# Mutating a nanobody against a Megamonas gp53-like domain

The starting design was a nanobody modelled against a putative tail fiber protein from Megamonas that contains a gp53-like C-terminal domain.

Target: MTSLGSNLGEFSSNNRGYYWKLPNGLIYQWGDYENRGFGHWQRIDFPIEFPNKIISISAISKRNGVGAAGVNYREDFTNSYCYFMPNGEGQSDYSTHFYWSVIGY

Starting nanobody: QVQLQESGGGLVQAGGSLRLSCAASGSISDDAELGWYRQAPGKQRELVAAIHPDDTTDYANSVKGRFTISRDNAANTVYLQMNSLKPEDTAVYYCNVRERISPSSTEDYWGQGTQVTVSS

Predicted structure:
């Protein structure tokens, strides 16, 4: 069991990533995912299901020092998973990880 | 450790069908992502189809409506039904199992590949 203390809620993890259930009811979930290859959506299954809804979805490619690369999301996400597509202008030949985070309740 | 063996490839005329199989030896995690990738000469390996632990499936746009991924957990086998084949589907097809090991790491297992050739 990993905990930040009773005043700060519950911090824990599983094979899918990390989550932090705050005392106010917010849930933060995040992780690091290895890109499966270019040109297709990367599915991220959340460590736990959000009971109500997601209010923020974000990701950033783990790239060092070269041109801008965005990460797109797909609108058919659920309380249990979402999709990302890391993009890079002219960057079809290298593999990276991306960090992802979601906030909800 | 997981070892993967593909079968079912071969030569087929355009418009034809093939069914690829991937037999796994060893234990596959309940949380694993199963997939088929392909690589044509001079191109990068690309995802063709994936099946997730909840049996949700994803497909490359180029194969949607023509290819179907499925699995038989009792047989420890993953399938790719390929219908309405086109010459551009010609490639070596690889089976993949991706297991999550920790919040920041995964492990990939790959088969040796099976050749699919679609003649015009």
């Amino acid at each position: 069991m990993t905990s930040l203390g009773s005043n700060l809620g519950e911090f824990s993890s599983n094979n899918r990533g990390y989550y932090w259930k705050l005392p106010n009811g917010l849930i933060y979930q995040w992780g690091d995912y290895e890109n499966r290859g270019f040109g297709h959506w990367q599915r991220i299954d959340f460590p736990i299901e959000f009971p109500n809804k997601i209010i923020s979805i974000s990701a950033i490619s783990k790239r060092n020092g070269v041109g801008a690369a965005g990460v797109n999301y797909r609108e058919d996400f659920t309380n249990s998973y979402c999709y990302f597509m890391p993009n890079g202008e002219g960057q079809s030949d290298y593999s990276t990880h991306f960090y992802w985070s979601v906030i909800g309740y | 450790q997981v070892q993967l063996q593909e079968s079912g490839g071969g030569l087929v005329q355009a418009g034809g069908s093939l069914r690829l199989s991937c037999a796994a030896s060893g234990s596959i995690s309940d949380d694993a992502e199963l997939g088929w990738y392909r690589q044509a000469p001079g191109k990068q390996r690309e995802l063709v189809a994936a099946i997730h632990p909840d049996d949700t499936t994803d497909y490359a746009n180029s194969v949607k409506g023509r290819f179907t991924i499925s699995r038989d957990n009792a047989a420890n086998t993953v399938y790719l039904q390929m219908n309405s084949l086109k010459p551009e589907d010609t490639a070596v097809y690889y089976c993949n199992v991706r297991e999550r090991i920790s919040p920041s790491s995964t492990e990939d297992y790959w088969g040796q590949g099976t050749q699919v050739t679609v003649s015009s």

Numbering is sequential along each chain and follows no antibody scheme. All structures and binding outcomes here were computed, and none was measured.

The binder met the target's arginines with acidic residues: D31 and E33 of CDR1 paired with target R16 and R36, and D54 and D58 of CDR2 with target R43 and R74. CDR3 lay along target N15 to Y18 and reached D32, E34 and R36, while the binder's framework L47 rested on target H40. Each variant was made from, and compared with, the baseline, meaning the best design up to that point. Mutations always refer to the binder.

## 1. H52→A/T56→Y

In CDR2, H52 packed on target R43, and T56 only grazed target R43, Y81 and Y83. Given both mutations, the variant was expected to equal the baseline in binding, and it was not kept.

The tyrosine hydrogen-bonded to target R74 and packed on R74 and Y83. However, the alanine hardly reached target R43, and binder D58 lost its hold on target R74 and Y83, so gains and losses may have cancelled.

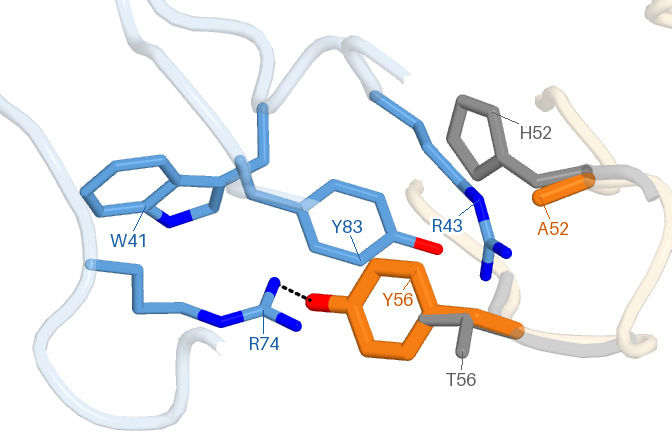
H52→A/T56→Y near target R43, R74 and Y83, with the old binder laid onto the new pose, old side chains in gray, new ones in orange and target residues in blue. Dashes in these pictures mark polar contacts in a single prediction; some don't hold up in repeat predictions, and the text doesn't count them.

## 2. D55→G

D55 in CDR2 had no steady contact with the target. Predicted affinity was retained after its change to glycine, and the baseline stayed. Glycine made no steady contact either, suggesting that this side chain contributed little.

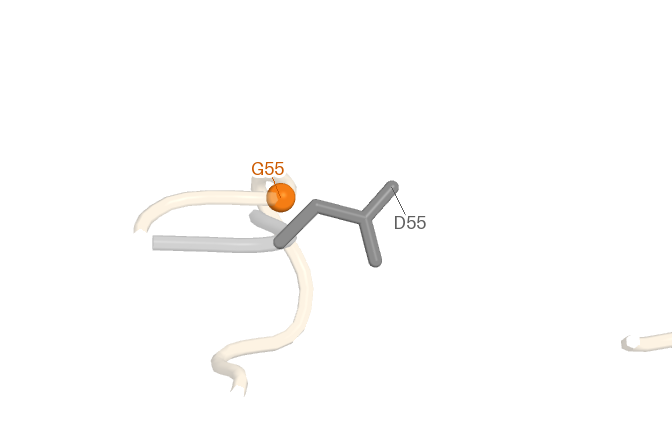
D55→G, with no target residue close enough to be drawn.

## 3. D54→E/P103→L

D54 formed a salt bridge with target R43, and P103 in CDR3 packed on target G17 and Y18. With these mutations, engagement was predicted to be severely impaired, and both were dropped.

The variant could not be placed confidently on the target. A longer acid might have misaligned the salt bridge, or losing proline might have loosened CDR3, but the effects could not be separated.

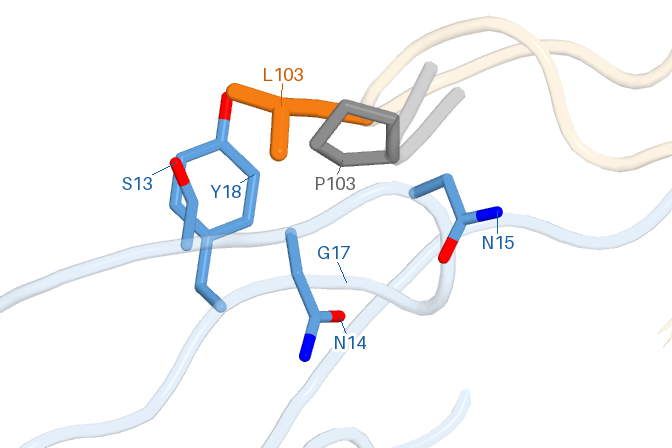
P103→L beside target N15, G17 and Y18.

## 4. E33→W/P103→Y

E33 paired with target R36, while P103 lay against target G17 and Y18. What the two aromatic replacements produced was far weaker predicted binding, and the baseline stood.

No reliable pose emerged. The variant removed a charge pair and added bulk at two contact sites, any of which could have been responsible.

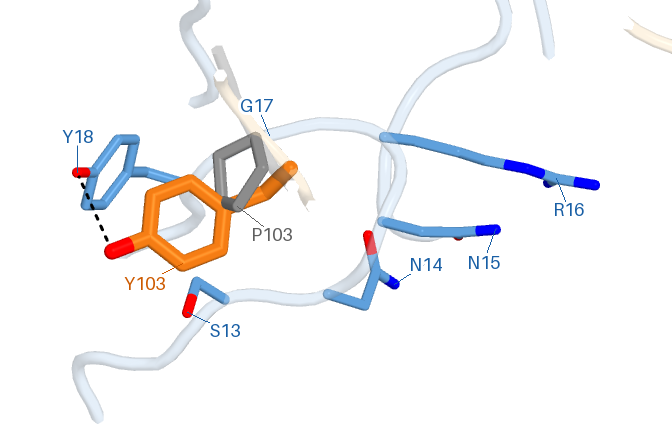
P103→Y beside target N15, G17 and Y18.

## 5. E33→Y

This mutation replaced only the CDR1 glutamate that bridged to target R36. The variant was expected to fall far short of the baseline in binding and was discarded.

The model found no convincing placement. Since one change was enough, the glutamate's charge, its fit or both appeared central to the interface.

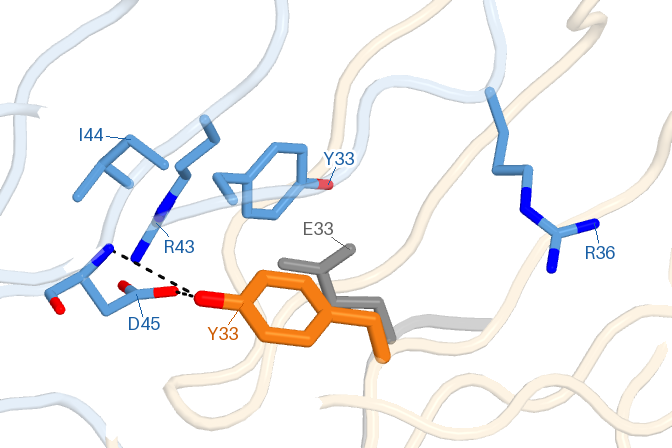
E33→Y near target Y33, R36 and R43.

## 6. R98→Y

R98 in CDR3 hydrogen-bonded to the backbone of target E34 and packed on target R36. Affinity was computed to be about unchanged with tyrosine, which was not adopted.

The ring packed on target Y33 and R36, perhaps making up for the lost hydrogen bond. Nearby, binder R100 gained hydrogen bonds to the target backbone but stopped packing on target R16.

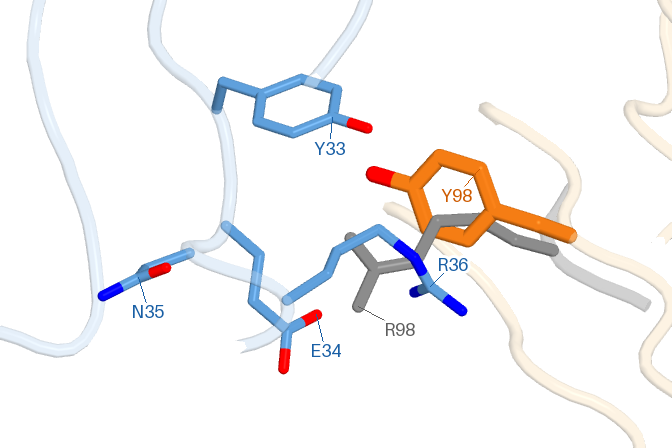
R98→Y beside target Y33, E34 and R36.

## 7. R100→T

R100 in CDR3 packed on target N15 and R16, and its backbone hydrogen-bonded to N15. Once the binder took on threonine, its modelled engagement was impaired, so arginine remained.

Threonine still packed on target N15 but lost the hydrogen bond and the R16 contact. It was probably too short to cover this patch.

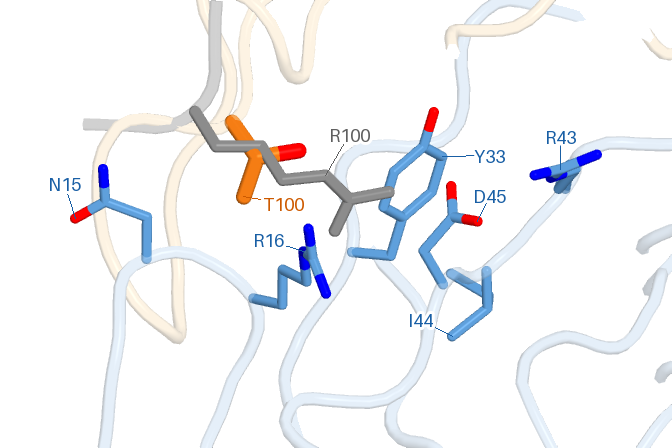
R100→T near target N15 and R16.

## 8. P53→S/S102→G

P53 in CDR2 had no steady target contact, and S102 in CDR3 just brushed target N15. The pair produced tighter predicted binding and became part of the baseline.

The new residues made only glancing contacts, serine with target R16 and glycine with target N14 and N15. Elsewhere, binder E33 gained packing on target R36, and binder P103 on target S13. Added flexibility may have let the loops settle, though neither mutation could be credited alone.

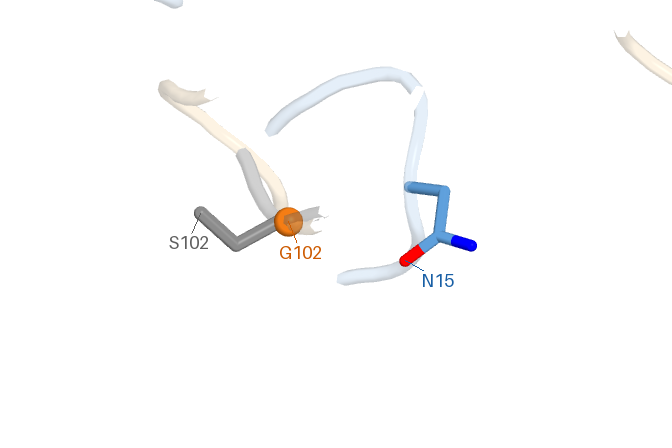
S102→G beside target N15.

## 9. E33→D/D108→E

E33 now both packed on and paired with target R36, which D108 in CDR3 scarcely reached. Given these two swaps between acids, the variant was expected to bind far less well than the baseline, and it was set aside.

The pose shifted. The aspartate held target R36 only through a backbone hydrogen bond, and the new glutamate had no steady contact. Position 33 seemed to need reach as well as charge, although D108→E could have contributed.

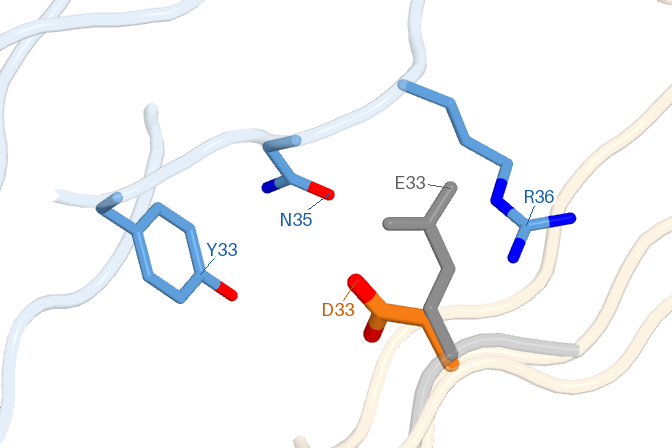
E33→D near target Y33, N35 and R36, with the old binder laid onto the new pose.

## 10. G102→I/P103→G

At the CDR3 tip, G102 grazed target N14 and N15, and P103 packed on target S13, G17 and Y18. Predicted affinity diminished sharply, and neither mutation was kept.

The complex had no dependable pose. Putting a branched residue in place of glycine and a flexible one in place of proline plausibly disrupted the turn.

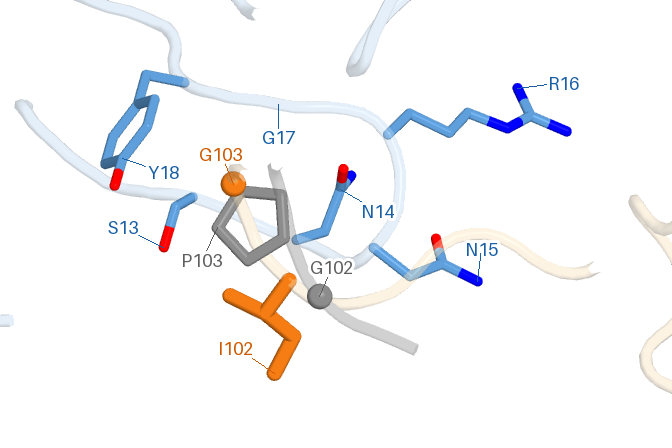
G102→I/P103→G along target S13 to Y18.

## 11. D31→S/R100→I

D31 formed a salt bridge with target R16. R100 lay on target N15 and R16 and, in this baseline, also paired with target D45. With both replaced, engagement was predicted to suffer, and the baseline was unchanged.

Both salt bridges disappeared, and the new residues made only faint contacts. Like threonine, isoleucine branches near the backbone and may have fitted position 100 poorly, but D31→S might have shared the blame.

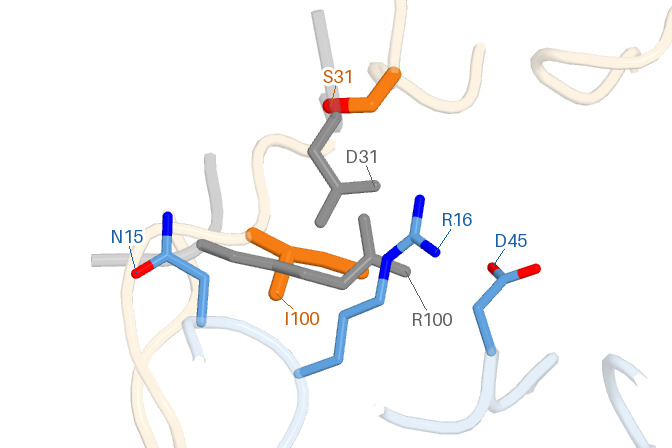
D31→S/R100→I near target N15, R16 and D45.

## 12. D58→Y

D58 in CDR2 paired with target R74 and both hydrogen-bonded to and packed on target Y83. What tyrosine produced here was weaker computed binding, so it was left out.

The ring lost all these contacts and merely brushed target H40. A small acid apparently suited this polar site better than a bulky neutral group.

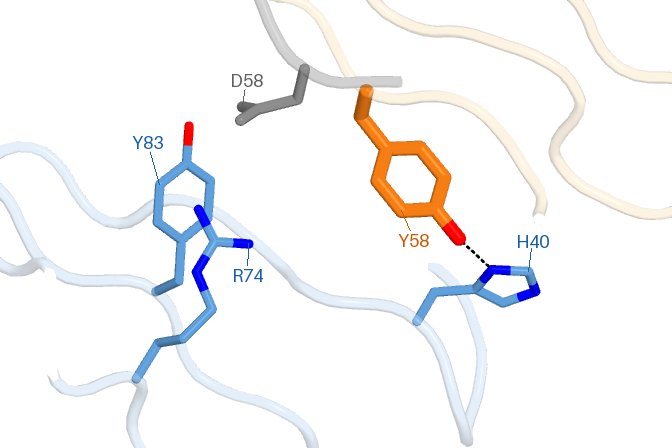
D58→Y near target H40, R74 and Y83.

## 13. R98→K

R98 packed on target Y33 and R36 and hydrogen-bonded to Y33 and the E34 backbone. Given lysine, the variant was expected to fall short of the baseline in binding, and arginine stayed.

Only the packing on target R36 survived. Since tyrosine had been tolerated earlier, a broad, flat group probably mattered more here than positive charge.

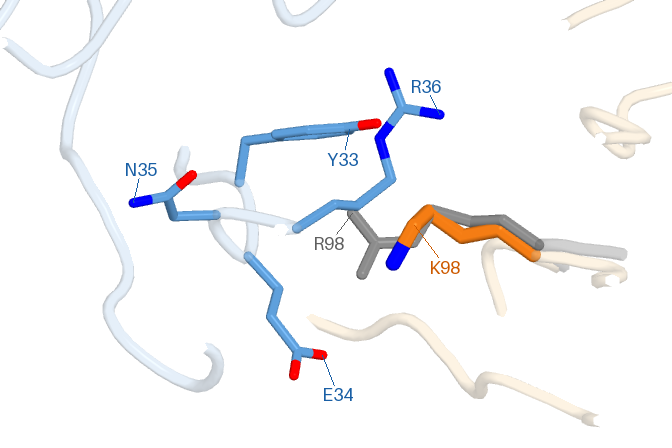
R98→K beside target Y33, E34 and R36.

## 14. I101→H/P103→I

I101 in CDR3 lightly touched target N15, while P103 sat on target S13, G17 and Y18. Modelled affinity fell steeply, and the pair was dropped.

No trustworthy pose was found, as with every earlier variant lacking P103. That pattern implicated the proline, although it was never replaced alone.

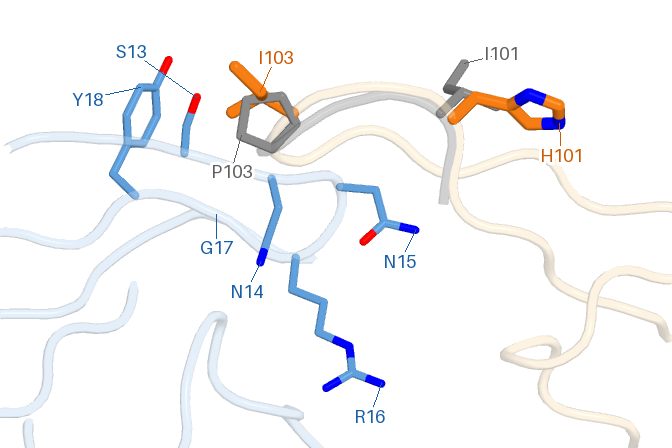
I101→H/P103→I along target S13 to Y18.

## 15. R100→F

R100 paired with target D45 and packed on target N15 and R16, which put it close to R16's like charge. With phenylalanine, engagement was predicted to be enhanced, and this variant became the baseline.

The ring kept that packing and added target Y33, and the backbone hydrogen bond to N15 persisted. It probably covered the patch as threonine and isoleucine could not, without arginine's repulsion. The gain came despite losing the salt bridge to target D45 and that between binder D31 and target R16.

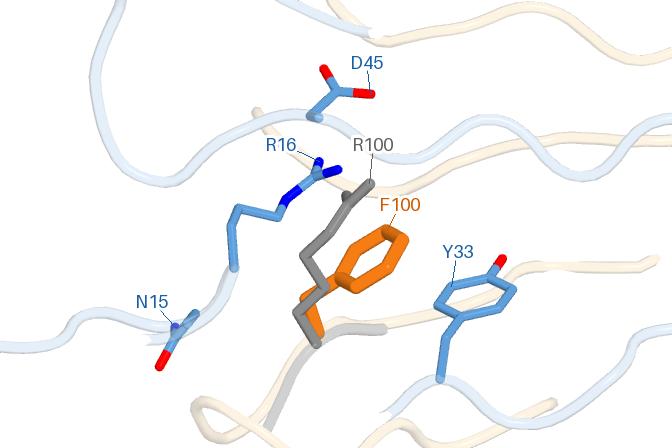
R100→F among target N15, R16, Y33 and D45.

## 16. I101→V

I101 made only marginal contact with target N15. Shortening it left predicted binding essentially unaltered, and isoleucine was retained. Valine touched target N15 just as lightly, so the missing methyl group seemed unimportant.

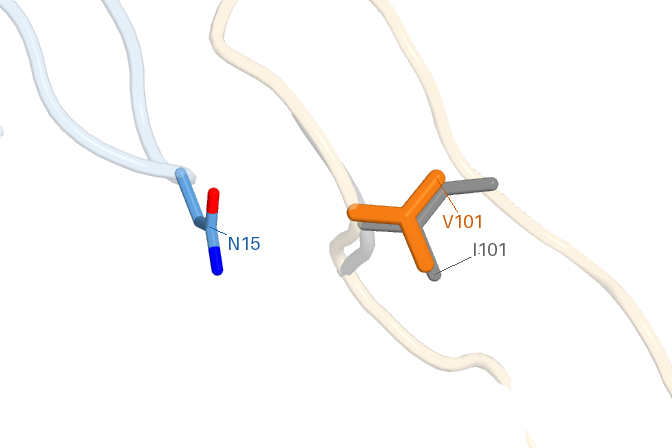
I101→V beside target N15.

## 17. H52→E/D58→F

H52 packed on target R43, and D58 held target R74 and Y83. Given both mutations, the variant was expected to bind less well than the baseline and was not carried forward.

The glutamate packed on target R43 but sat near the like charge of target D45. The phenylalanine packed on target H40 and gave up R74 and Y83, echoing D58→Y. Either change could have been costly.

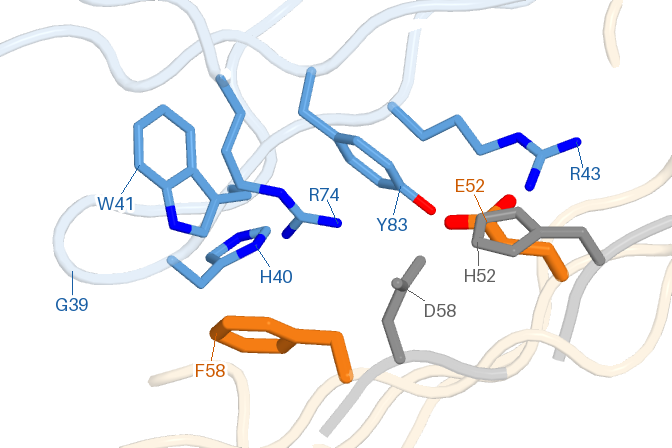
H52→E/D58→F near target H40, R43, R74 and Y83.

## 18. E33→W/S104→Y

E33 bridged to target R36, and S104 in CDR3 packed on target D32. Computed affinity was greatly diminished, and the baseline held.

Tryptophan packed on target Y33, R43 and D45, and tyrosine on target Y18, G31 and D32. Yet target R36 lost its salt bridge and its hydrogen bonds from binder Y37 and N96. The added packing apparently could not replace that network, though the tyrosine's own effect was unknown.

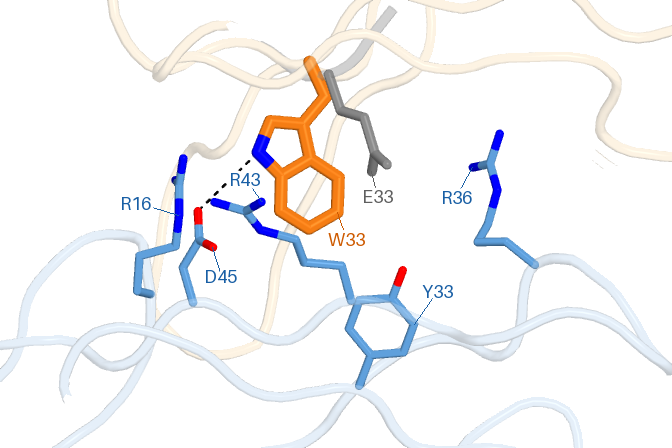
E33→W near target Y33, R36, R43 and D45.

## 19. H52→V/T56→Y

H52 rested on target R43, while T56 only skimmed target R43, Y81 and Y83. With this pair, engagement was predicted to improve, and the variant became the baseline.

Tyrosine again hydrogen-bonded to target R74 and packed on R74 and Y83, while binder D58 lost contact with Y83. Valine kept the R43 packing that alanine had lost in variant 1. This may explain the different outcomes, but the baseline had also changed in between.

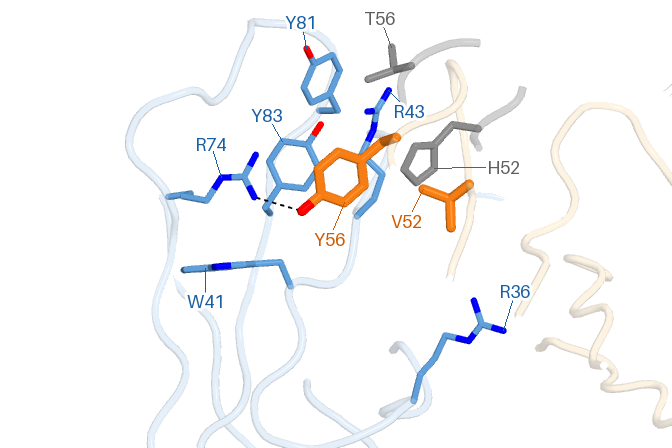
H52→V/T56→Y near target R43, R74 and Y83.

## The resulting design

The best design overall was variant 19, carrying H52→V/P53→S/T56→Y/R100→F/S102→G. It had a confidently modelled interface and was predicted to bind far better than the starting nanobody.

Final nanobody: QVQLQESGGGLVQAGGSLRLSCAASGSISDDAELGWYRQAPGKQRELVAAIVSDDYTDYANSVKGRFTISRDNAANTVYLQMNSLKPEDTAVYYCNVREFIGPSSTEDYWGQGTQVTVSS

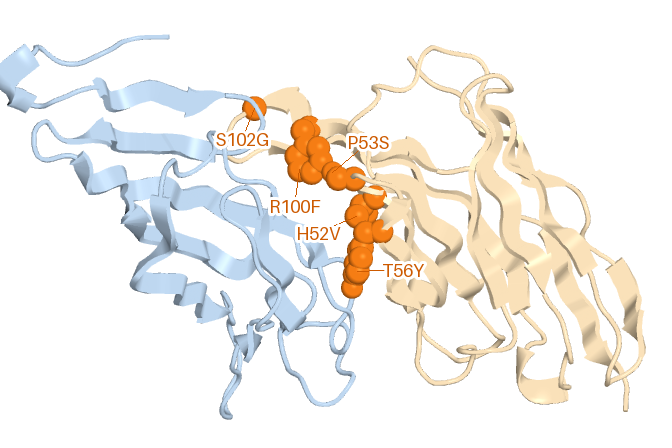
The final complex, with the target in pale blue, the binder in pale orange and side chains that differ from the start as orange spheres.

## What the predictions favored

The predictions favored acids facing the target's arginines, most clearly binder E33 at target R36, supported by hydrogen bonds from binder Y37 and N96. Binder D31 and D54 paired with target R16 and R43, though neither was tested alone.

In CDR3, they favored phenylalanine at 100 over target N15, R16 and Y33, a broad arginine or tyrosine at 98, and a G102–P103 tip against target S13 to Y18. In CDR2, the preferred combination put V52 on target R43, S53 at target D45, and Y56 on target R74 and Y83, with D58 ending up hydrogen-bonded to target H40 and W41. Binder positions 55 and 101 tolerated the smaller residues tried.

The changes to avoid, on these predictions, were replacing E33 or P103 (the latter tested only in pairs), aromatics at 58, lysine at 98, and threonine or probably isoleucine at 100.